Mutating a helical minibinder against an OmpR/PhoB-type domain

The starting design was an 89-residue, three-helix minibinder that lay with its first two helices against an OmpR/PhoB-type domain-containing protein from Bacillota.

Target: MDSNARTASIDGCELKLKNKEFELLLFLLRHPNQVFSREDLYEMIWGLESMGDNITVAVHINRLREKIEKDPSEPEYIQTVWGVGYRLRIV

Starting binder: SNALRAYVYEQMMELAAIFIDLVDEHEERQARRGRTVSKASLRAFQRLLRRYLKKMRAAAAAGDGDLAGEMERLKAEFRAEMKELARQQ

Folding the sequences together gives this model.
Amino acid sequence: MDSNARTASIDGCELKLKNKEFELLLFLLRHPNQVFSREDLYEMIWGLESMGDNITVAVHINRLREKIEKDPSEPEYIQTVWGVGYRLRIV
Amino acid sequence: SNALRAYVYEQMMELAAIFIDLVDEHEERQARRGRTVSKASLRAFQRLLRRYLKKMRAAAAAGDGDLAGEMERLKAEFRAEMKELARQQ
Repeated sequence: MDSNARTASIDGCELKLKNKEFELLLFLLRHPNQVFSREDLYEMIWGLESMGDNITVAVHINRLREKIEKDPSEPEYIQTVWGVGYRLRIV
Repeated sequence: SNALRAYVYEQMMELAAIFIDLVDEHEERQARRGRTVSKASLRAFQRLLRRYLKKMRAAAAAGDGDLAGEMERLKAEFRAEMKELARQQ
């Protein structure tokens, strides 16, 4: 097991997440349905202001989708809000 | 063209993935030694990524005939430079 891996449960299934993936998921779960810009999420992940490299946020979002979405190409939970950012949608 | 922009974006996503994985590895190594990675170190890694993202955009703008080869070379160079930078930290 990766020493930085953390465990979460979704729909009764256990998931292993890297530290930054876990923190991103936890942050979004604490603010359900709230939209965050790439810059907001960049600062949450890295503790630093973005300097034109916020594409790492897109990578983290994609990796999180791969772990929690049934179909990452048609996400039902972690959604892109076009022109604004990302949110964790809870129905 | 839209196809070129999509291709370049995918290459930049791959570079960012390399960055994330190497920073994670460095943080894990430091944690096993009872250390945390400083903000100064993270800024140094960030600057290196920014430099290579700019190189990728420049390669796409140049219209050179072997763009795919150049993208693979940039990723390999970036990986090597990140590993050396991590060793110095």

Helix 1 covered a largely hydrophobic patch formed by the target's Trp46, Ile55, Thr56 and Val59, with salt bridges to its Lys20 and Arg63. Helix 2 reached the target's Tyr42 and the loop around Leu48. All structures and binding effects here were computed, and none was measured. Each candidate carried mutations in the binder and was compared with the template, the best design up to that point.

With Tyr9→Phe in place, predicted binding fell steeply. Tyr9, in helix 1, had rested on the target's Ile55, and the candidate could not be placed reliably. Since only a hydroxyl was removed, that polar group probably mattered.

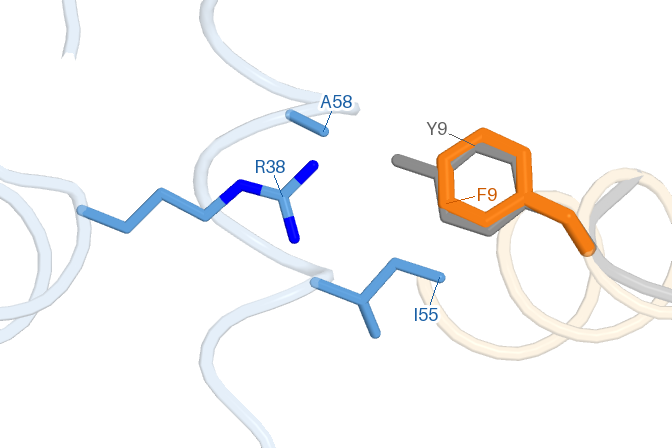
Tyr9→Phe overlaid on the template's pose, with the old side chain gray, the new one orange and target Arg38, Ile55 and Ala58 blue. The close-ups each come from a single predicted structure, whose polar contacts are dashed; the text follows the consensus of the predictions, so the two can differ.

Under Ala86→Ile, the modelled interface became stronger, and this candidate became the template. Neither side chain at this helix 3 position kept contact with the target. The larger one may have improved the binder's own packing.

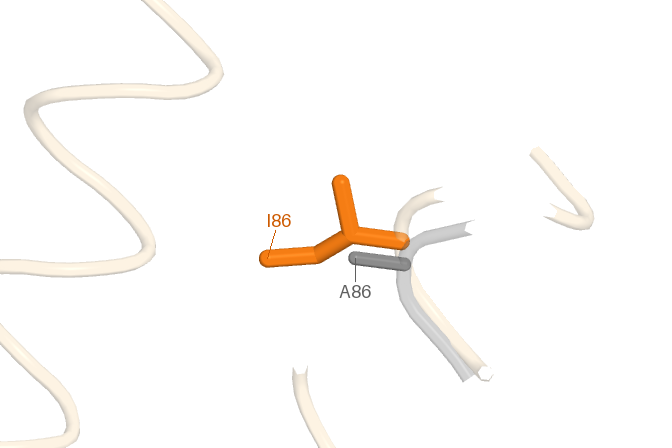
Ala86→Ile, with no target residue close enough to draw.

For Asp24→Glu, predicted affinity decreased sharply. Asp24, in helix 1, had only grazed the target's Lys18 and Lys20, yet the candidate had no dependable binding mode. The charge was unchanged, so side-chain length or shape seemed to be the issue.

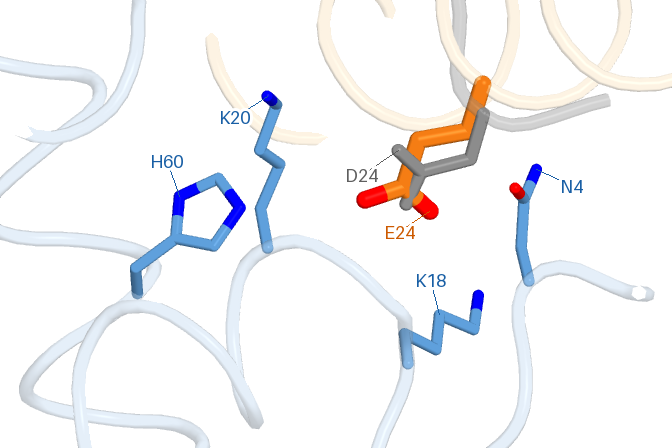
Asp24→Glu beside target Asn4, Lys18, Lys20 and His60.

With Val23→Ile/Ala31→Val/Arg50→Gln, computed binding stayed about level, and the template was kept. Ile23 sat on the target's Trp46 as valine had, and position 31 remained off the interface. In helix 2, Gln50 lay against the target's Asp53 instead of Met51, which the binder's Gln46 now met.

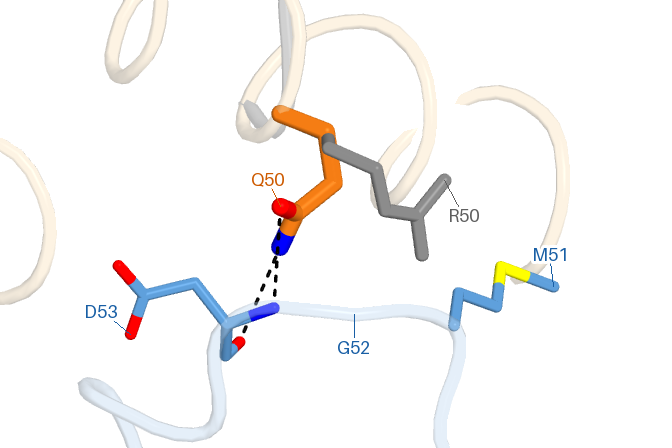
Arg50→Gln near target Met51, Gly52 and Asp53.

Under Ile20→Ala/Asp21→Phe/Asp24→Ala, the predicted interface was far weaker, and its geometry uncertain. Ile20 had nestled among the target's Trp46, Thr56, Val59 and His60, while Asp21 paired with its Arg63. Removing central hydrophobic bulk along with two acids could have hurt in several ways.

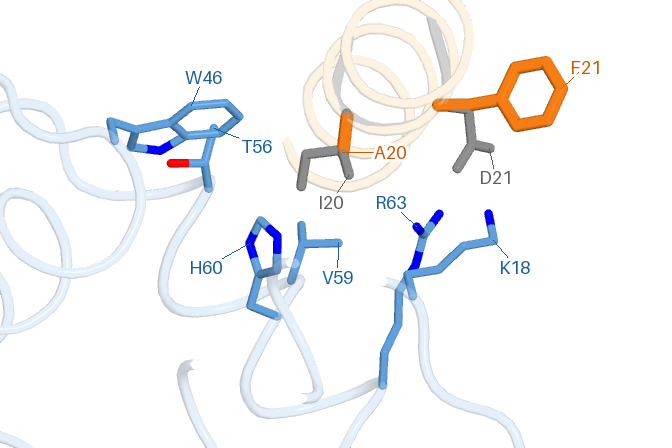
Ile20→Ala/Asp21→Phe overlaid on the template's pose, with target Trp46, Thr56, Val59, His60 and Arg63.

Ala31→Met decreased the expected affinity. This helix 1 position had no lasting target contact before or after, although the binder's Leu53 came away from the target's Ile55. Any effect was presumably indirect.

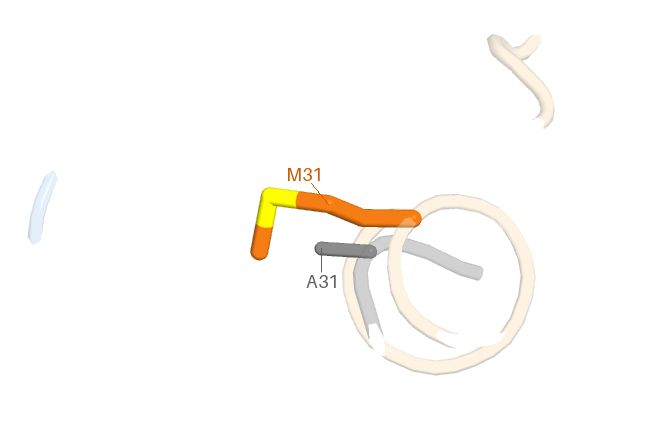
Ala31→Met, with no target residue in range.

With Ala17→Gly/Gln46→Ser/Arg50→Lys, modelled binding fell. Ala17 had skimmed the target's Val59 and Arg63, and Gly17 made a backbone hydrogen bond to that arginine. Ser46 kept the hydrogen bond to the target's Tyr42 but lost glutamine's packing against it, and Lys50 shifted from the target's Met51 to Asp53. Reduced packing or glycine's poor helix propensity could have been responsible.

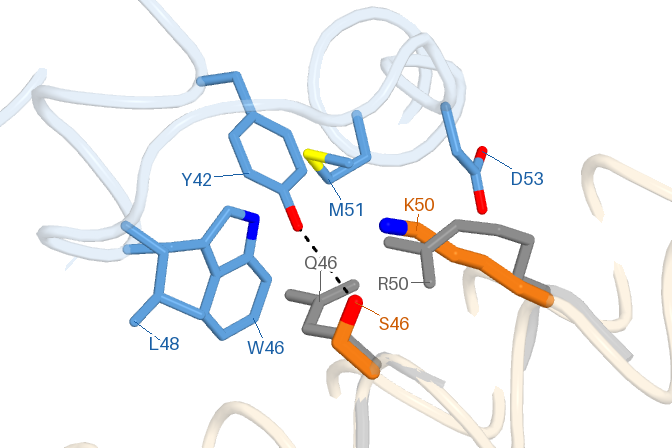
Gln46→Ser/Arg50→Lys with target Tyr42, Trp46, Leu48, Met51 and Asp53.

Under Met13→Val/Asp21→Glu/Glu27→Phe, the computed interface weakened greatly, and no credible complex emerged. Met13 had covered the target's Ile55, Ala58 and Val59, while Asp21 and Glu27 paired with its Arg63 and Lys20. Phenylalanine cannot form a salt bridge, but the three helix 1 mutations could not be disentangled.

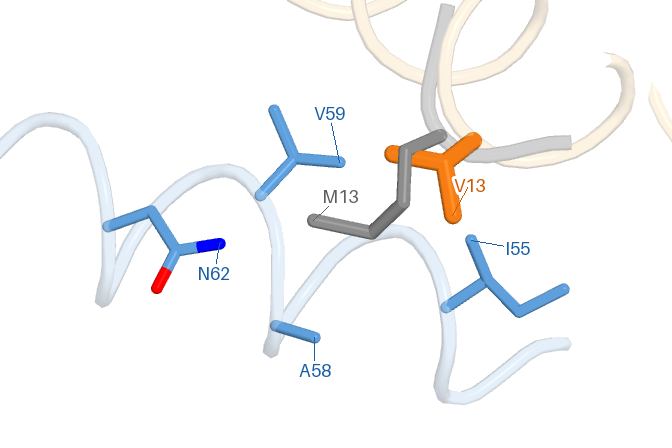
Met13→Val beside target Ile55, Ala58, Val59 and Asn62.

For His26→Ala/Ala58→Arg/Lys83→Glu, predicted affinity was much lower. These positions, one in each binder helix, made no persistent target contact in either form, yet the bridge from the binder's Glu27 to the target's Lys20 disappeared. The bundle itself may have been disturbed.

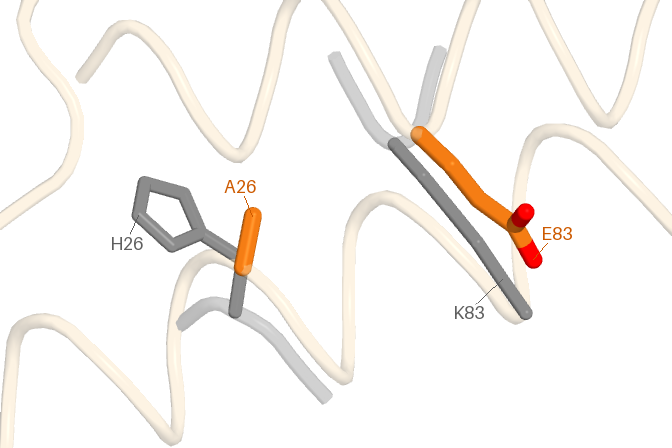
His26→Ala/Lys83→Glu, with no target residue nearby.

With Arg50→Leu, expected binding dropped heavily. Leucine still lay on the target's Met51, but the binder's Ile20 lost contact with the target's Trp46. Glutamine had been tolerated here alongside other mutations, so this site near the target's Asp53 may prefer polarity without requiring a charge.

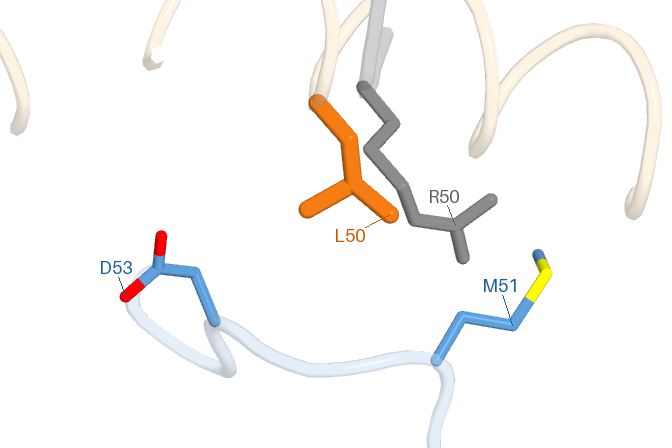
Arg50→Leu beside target Met51 and Asp53.

Under Lys39→Val, the modelled interface became much weaker. Valine kept this helix 2 position against the target's Leu48 but could not reproduce lysine's hydrogen bond to the backbone of the target's Gly47. New contacts from the binder's Gln46 and Arg50 to the target's Met51 evidently did not compensate.

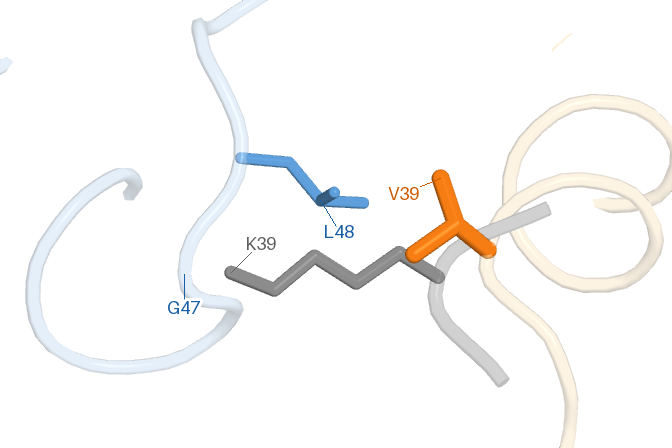
Lys39→Val beside target Gly47 and Leu48.

For Met12→Tyr/Ala17→Leu/Asp21→Tyr, computed affinity decreased drastically, leaving the binder's position unresolved. Bulkier side chains had replaced Met12, on the target's Ile55, and Ala17, close to its Val59, and the acid facing its Arg63 was gone. Crowding and the lost charge were both plausible causes.

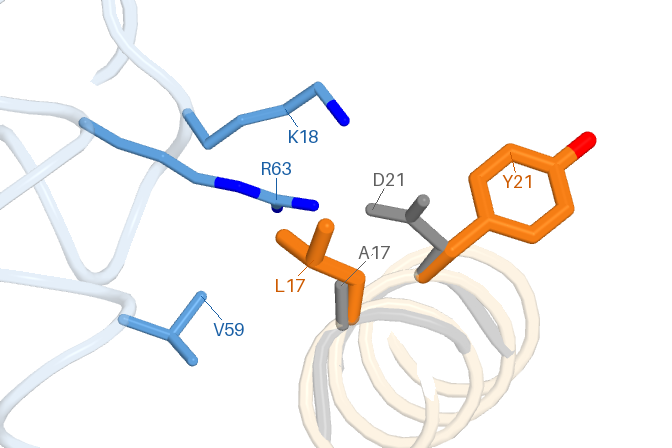
Ala17→Leu/Asp21→Tyr overlaid on the template's pose, with target Lys18, Val59 and Arg63.

With Asp21→Asn alone, predicted binding fell sharply, and the docking was unreliable. Asparagine is about the size of aspartate but neutral, which pointed to the salt bridge with the target's Arg63 as an anchor.

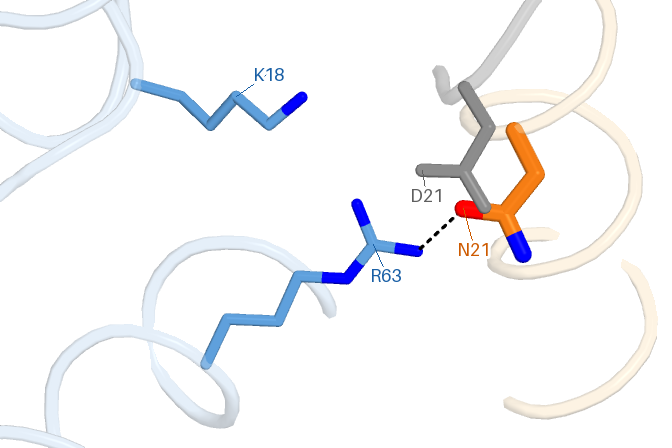
Asp21→Asn beside target Lys18 and Arg63.

Under Ile86→Val, the interface was predicted to be weaker. Neither residue engaged the target. Both alanine and valine had now trailed isoleucine, consistent with a role for its bulk within the binder.

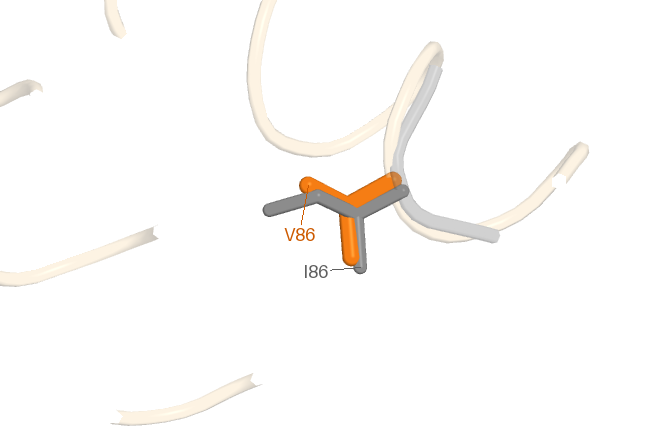
Ile86→Val, with no target residue close enough to show.

For Glu27→Asp/Arg43→Phe/Arg57→Lys, modelled affinity decreased. The shorter Asp27 no longer reached the target's Lys20, and Phe43 only brushed the target's Leu48, on which arginine had rested. Lys57, in helix 2, turned a glancing contact with the target's Asp53 into a salt bridge, apparently too little to offset the losses.

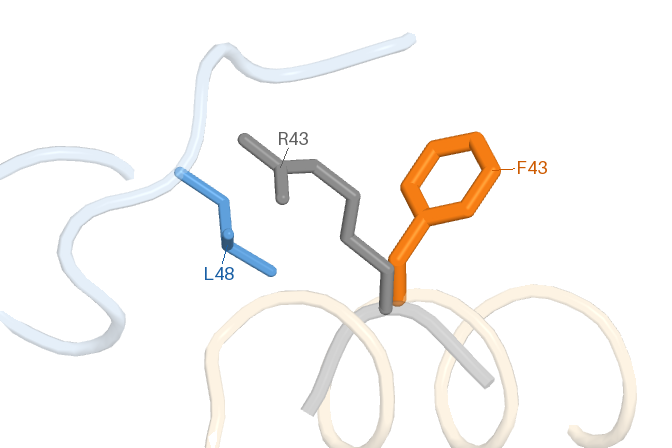
Arg43→Phe beside target Leu48.

With Met13→Glu/Phe19→Leu/Arg43→Asn, predicted binding rose, and this candidate, which retained Ile86, became the template. Glu13 still lay on the target's Ile55 and Val59, though not Ala58. Leu19 kept the target's Trp46 but left Thr56, and Asn43 stayed on its Leu48. The binder's Leu42 now met that tryptophan, while its Met12 and Leu53 drew back from the target's Ile55. The smaller Leu19 may have let helix 2 settle closer, but no mutation could be credited individually.

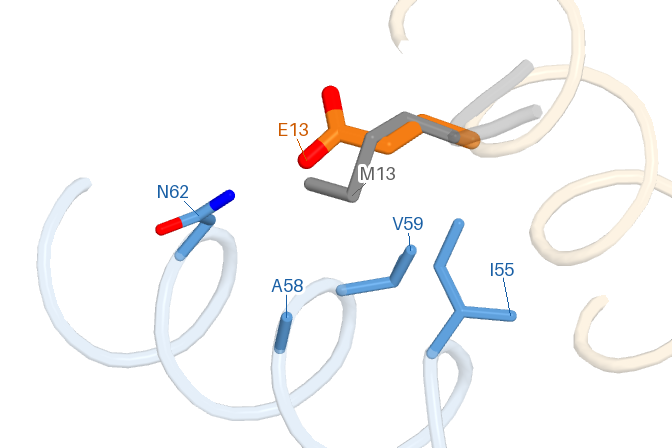
Met13→Glu beside target Ile55, Ala58, Val59 and Asn62.

Under Asp24→Glu/Glu27→Lys/Lys39→Leu, the computed interface was far weaker, with no trustworthy arrangement. The charge facing the target's Lys20 was reversed at position 27, and Glu24 had already fared badly alone. In this template Lys39 simply rested on the target's Leu48, so its earlier hydrogen bond was apparently dispensable.

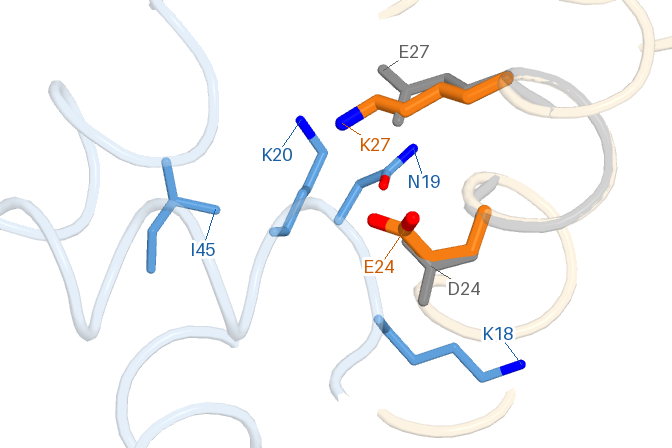
Asp24→Glu/Glu27→Lys overlaid on the template's pose, with target Lys18, Asn19, Lys20 and Ile45.

For Tyr9→Glu/Ala17→Gly/Gln46→Arg, expected affinity decreased greatly. Glu9 traded the target's Ile55 for a salt bridge to Arg38, and Arg46 left the target's Tyr42 and Trp46 for Gly52. Gly17 and Arg50 gained hydrogen bonds to the target's Arg63 and Met51, respectively. However, the binder's Ala16 lost the target's Thr56, and its Leu19 and Ile20 lost Trp46. The new polar contacts seemed a poor exchange for that central packing.

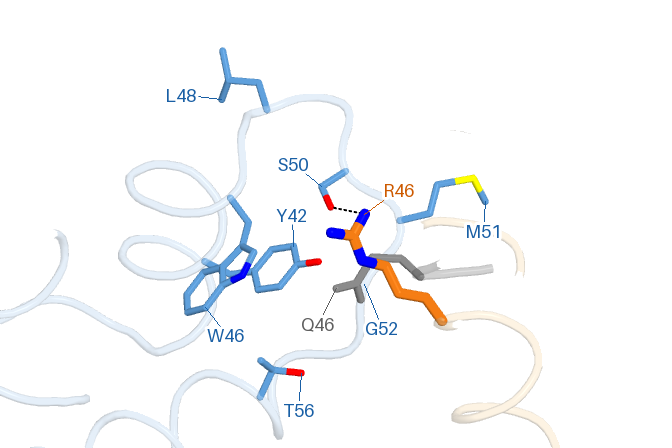
Gln46→Arg with target Tyr42, Trp46, Met51 and Gly52.

With Met12→Pro, modelled binding fell steeply, and the binder had no well-defined placement. Met12 was by now only marginally in contact with the target's Ile55, so the likelier cause was proline distorting helix 1.

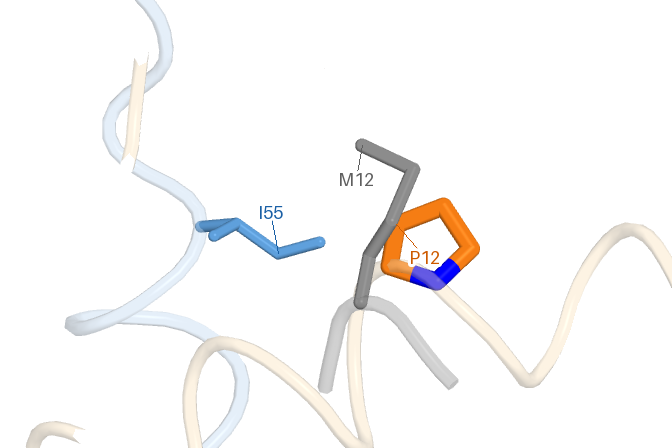
Met12→Pro beside target Ile55.

The best design overall carried Met13→Glu/Phe19→Leu/Arg43→Asn/Ala86→Ile. It was predicted to bind far better than the starting design, and its interface was modelled with confidence.

Final binder: SNALRAYVYEQMEELAAILIDLVDEHEERQARRGRTVSKASLNAFQRLLRRYLKKMRAAAAAGDGDLAGEMERLKAEFRAEMKELIRQQ

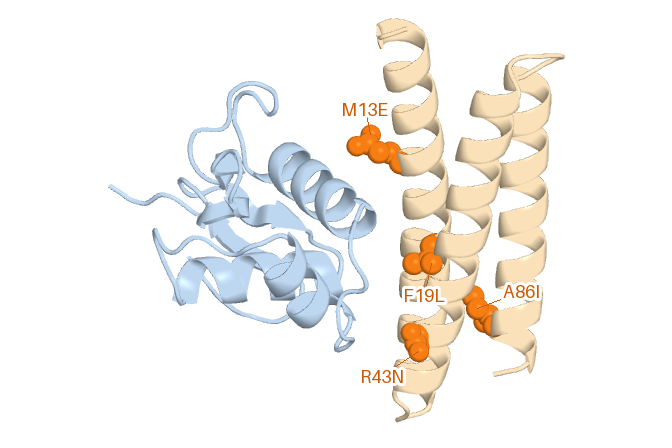
The final complex, with the target pale blue, the binder pale orange and the side chains that differ from the start as orange spheres.

The predictions favored a binder that covered the target's Trp46 with aliphatic side chains at positions 19, 20, 23 and 42, with Ile20 also reaching the target's Thr56, Val59 and His60. Around this center they favored Tyr9, hydroxyl included, on the target's Ile55, Asp21 against its Arg63, the short Asp24 near its lysines, and an acid long enough at position 27 to reach its Lys20. Position 13 accepted glutamate, and the best design kept alanine at 16 and 17. On helix 2, the preferred side chains were polar ones that could also pack: Lys39 and Asn43 on the target's Leu48, Gln46 on its Tyr42, and Arg50 on its Met51. Away from the interface, isoleucine was favored at 86.

The predictions argued against neutralizing Asp21, lengthening Asp24, putting valine at 39 or leucine at 50, introducing proline into helix 1, or gaining peripheral polar contacts at the expense of packing on the target's Trp46.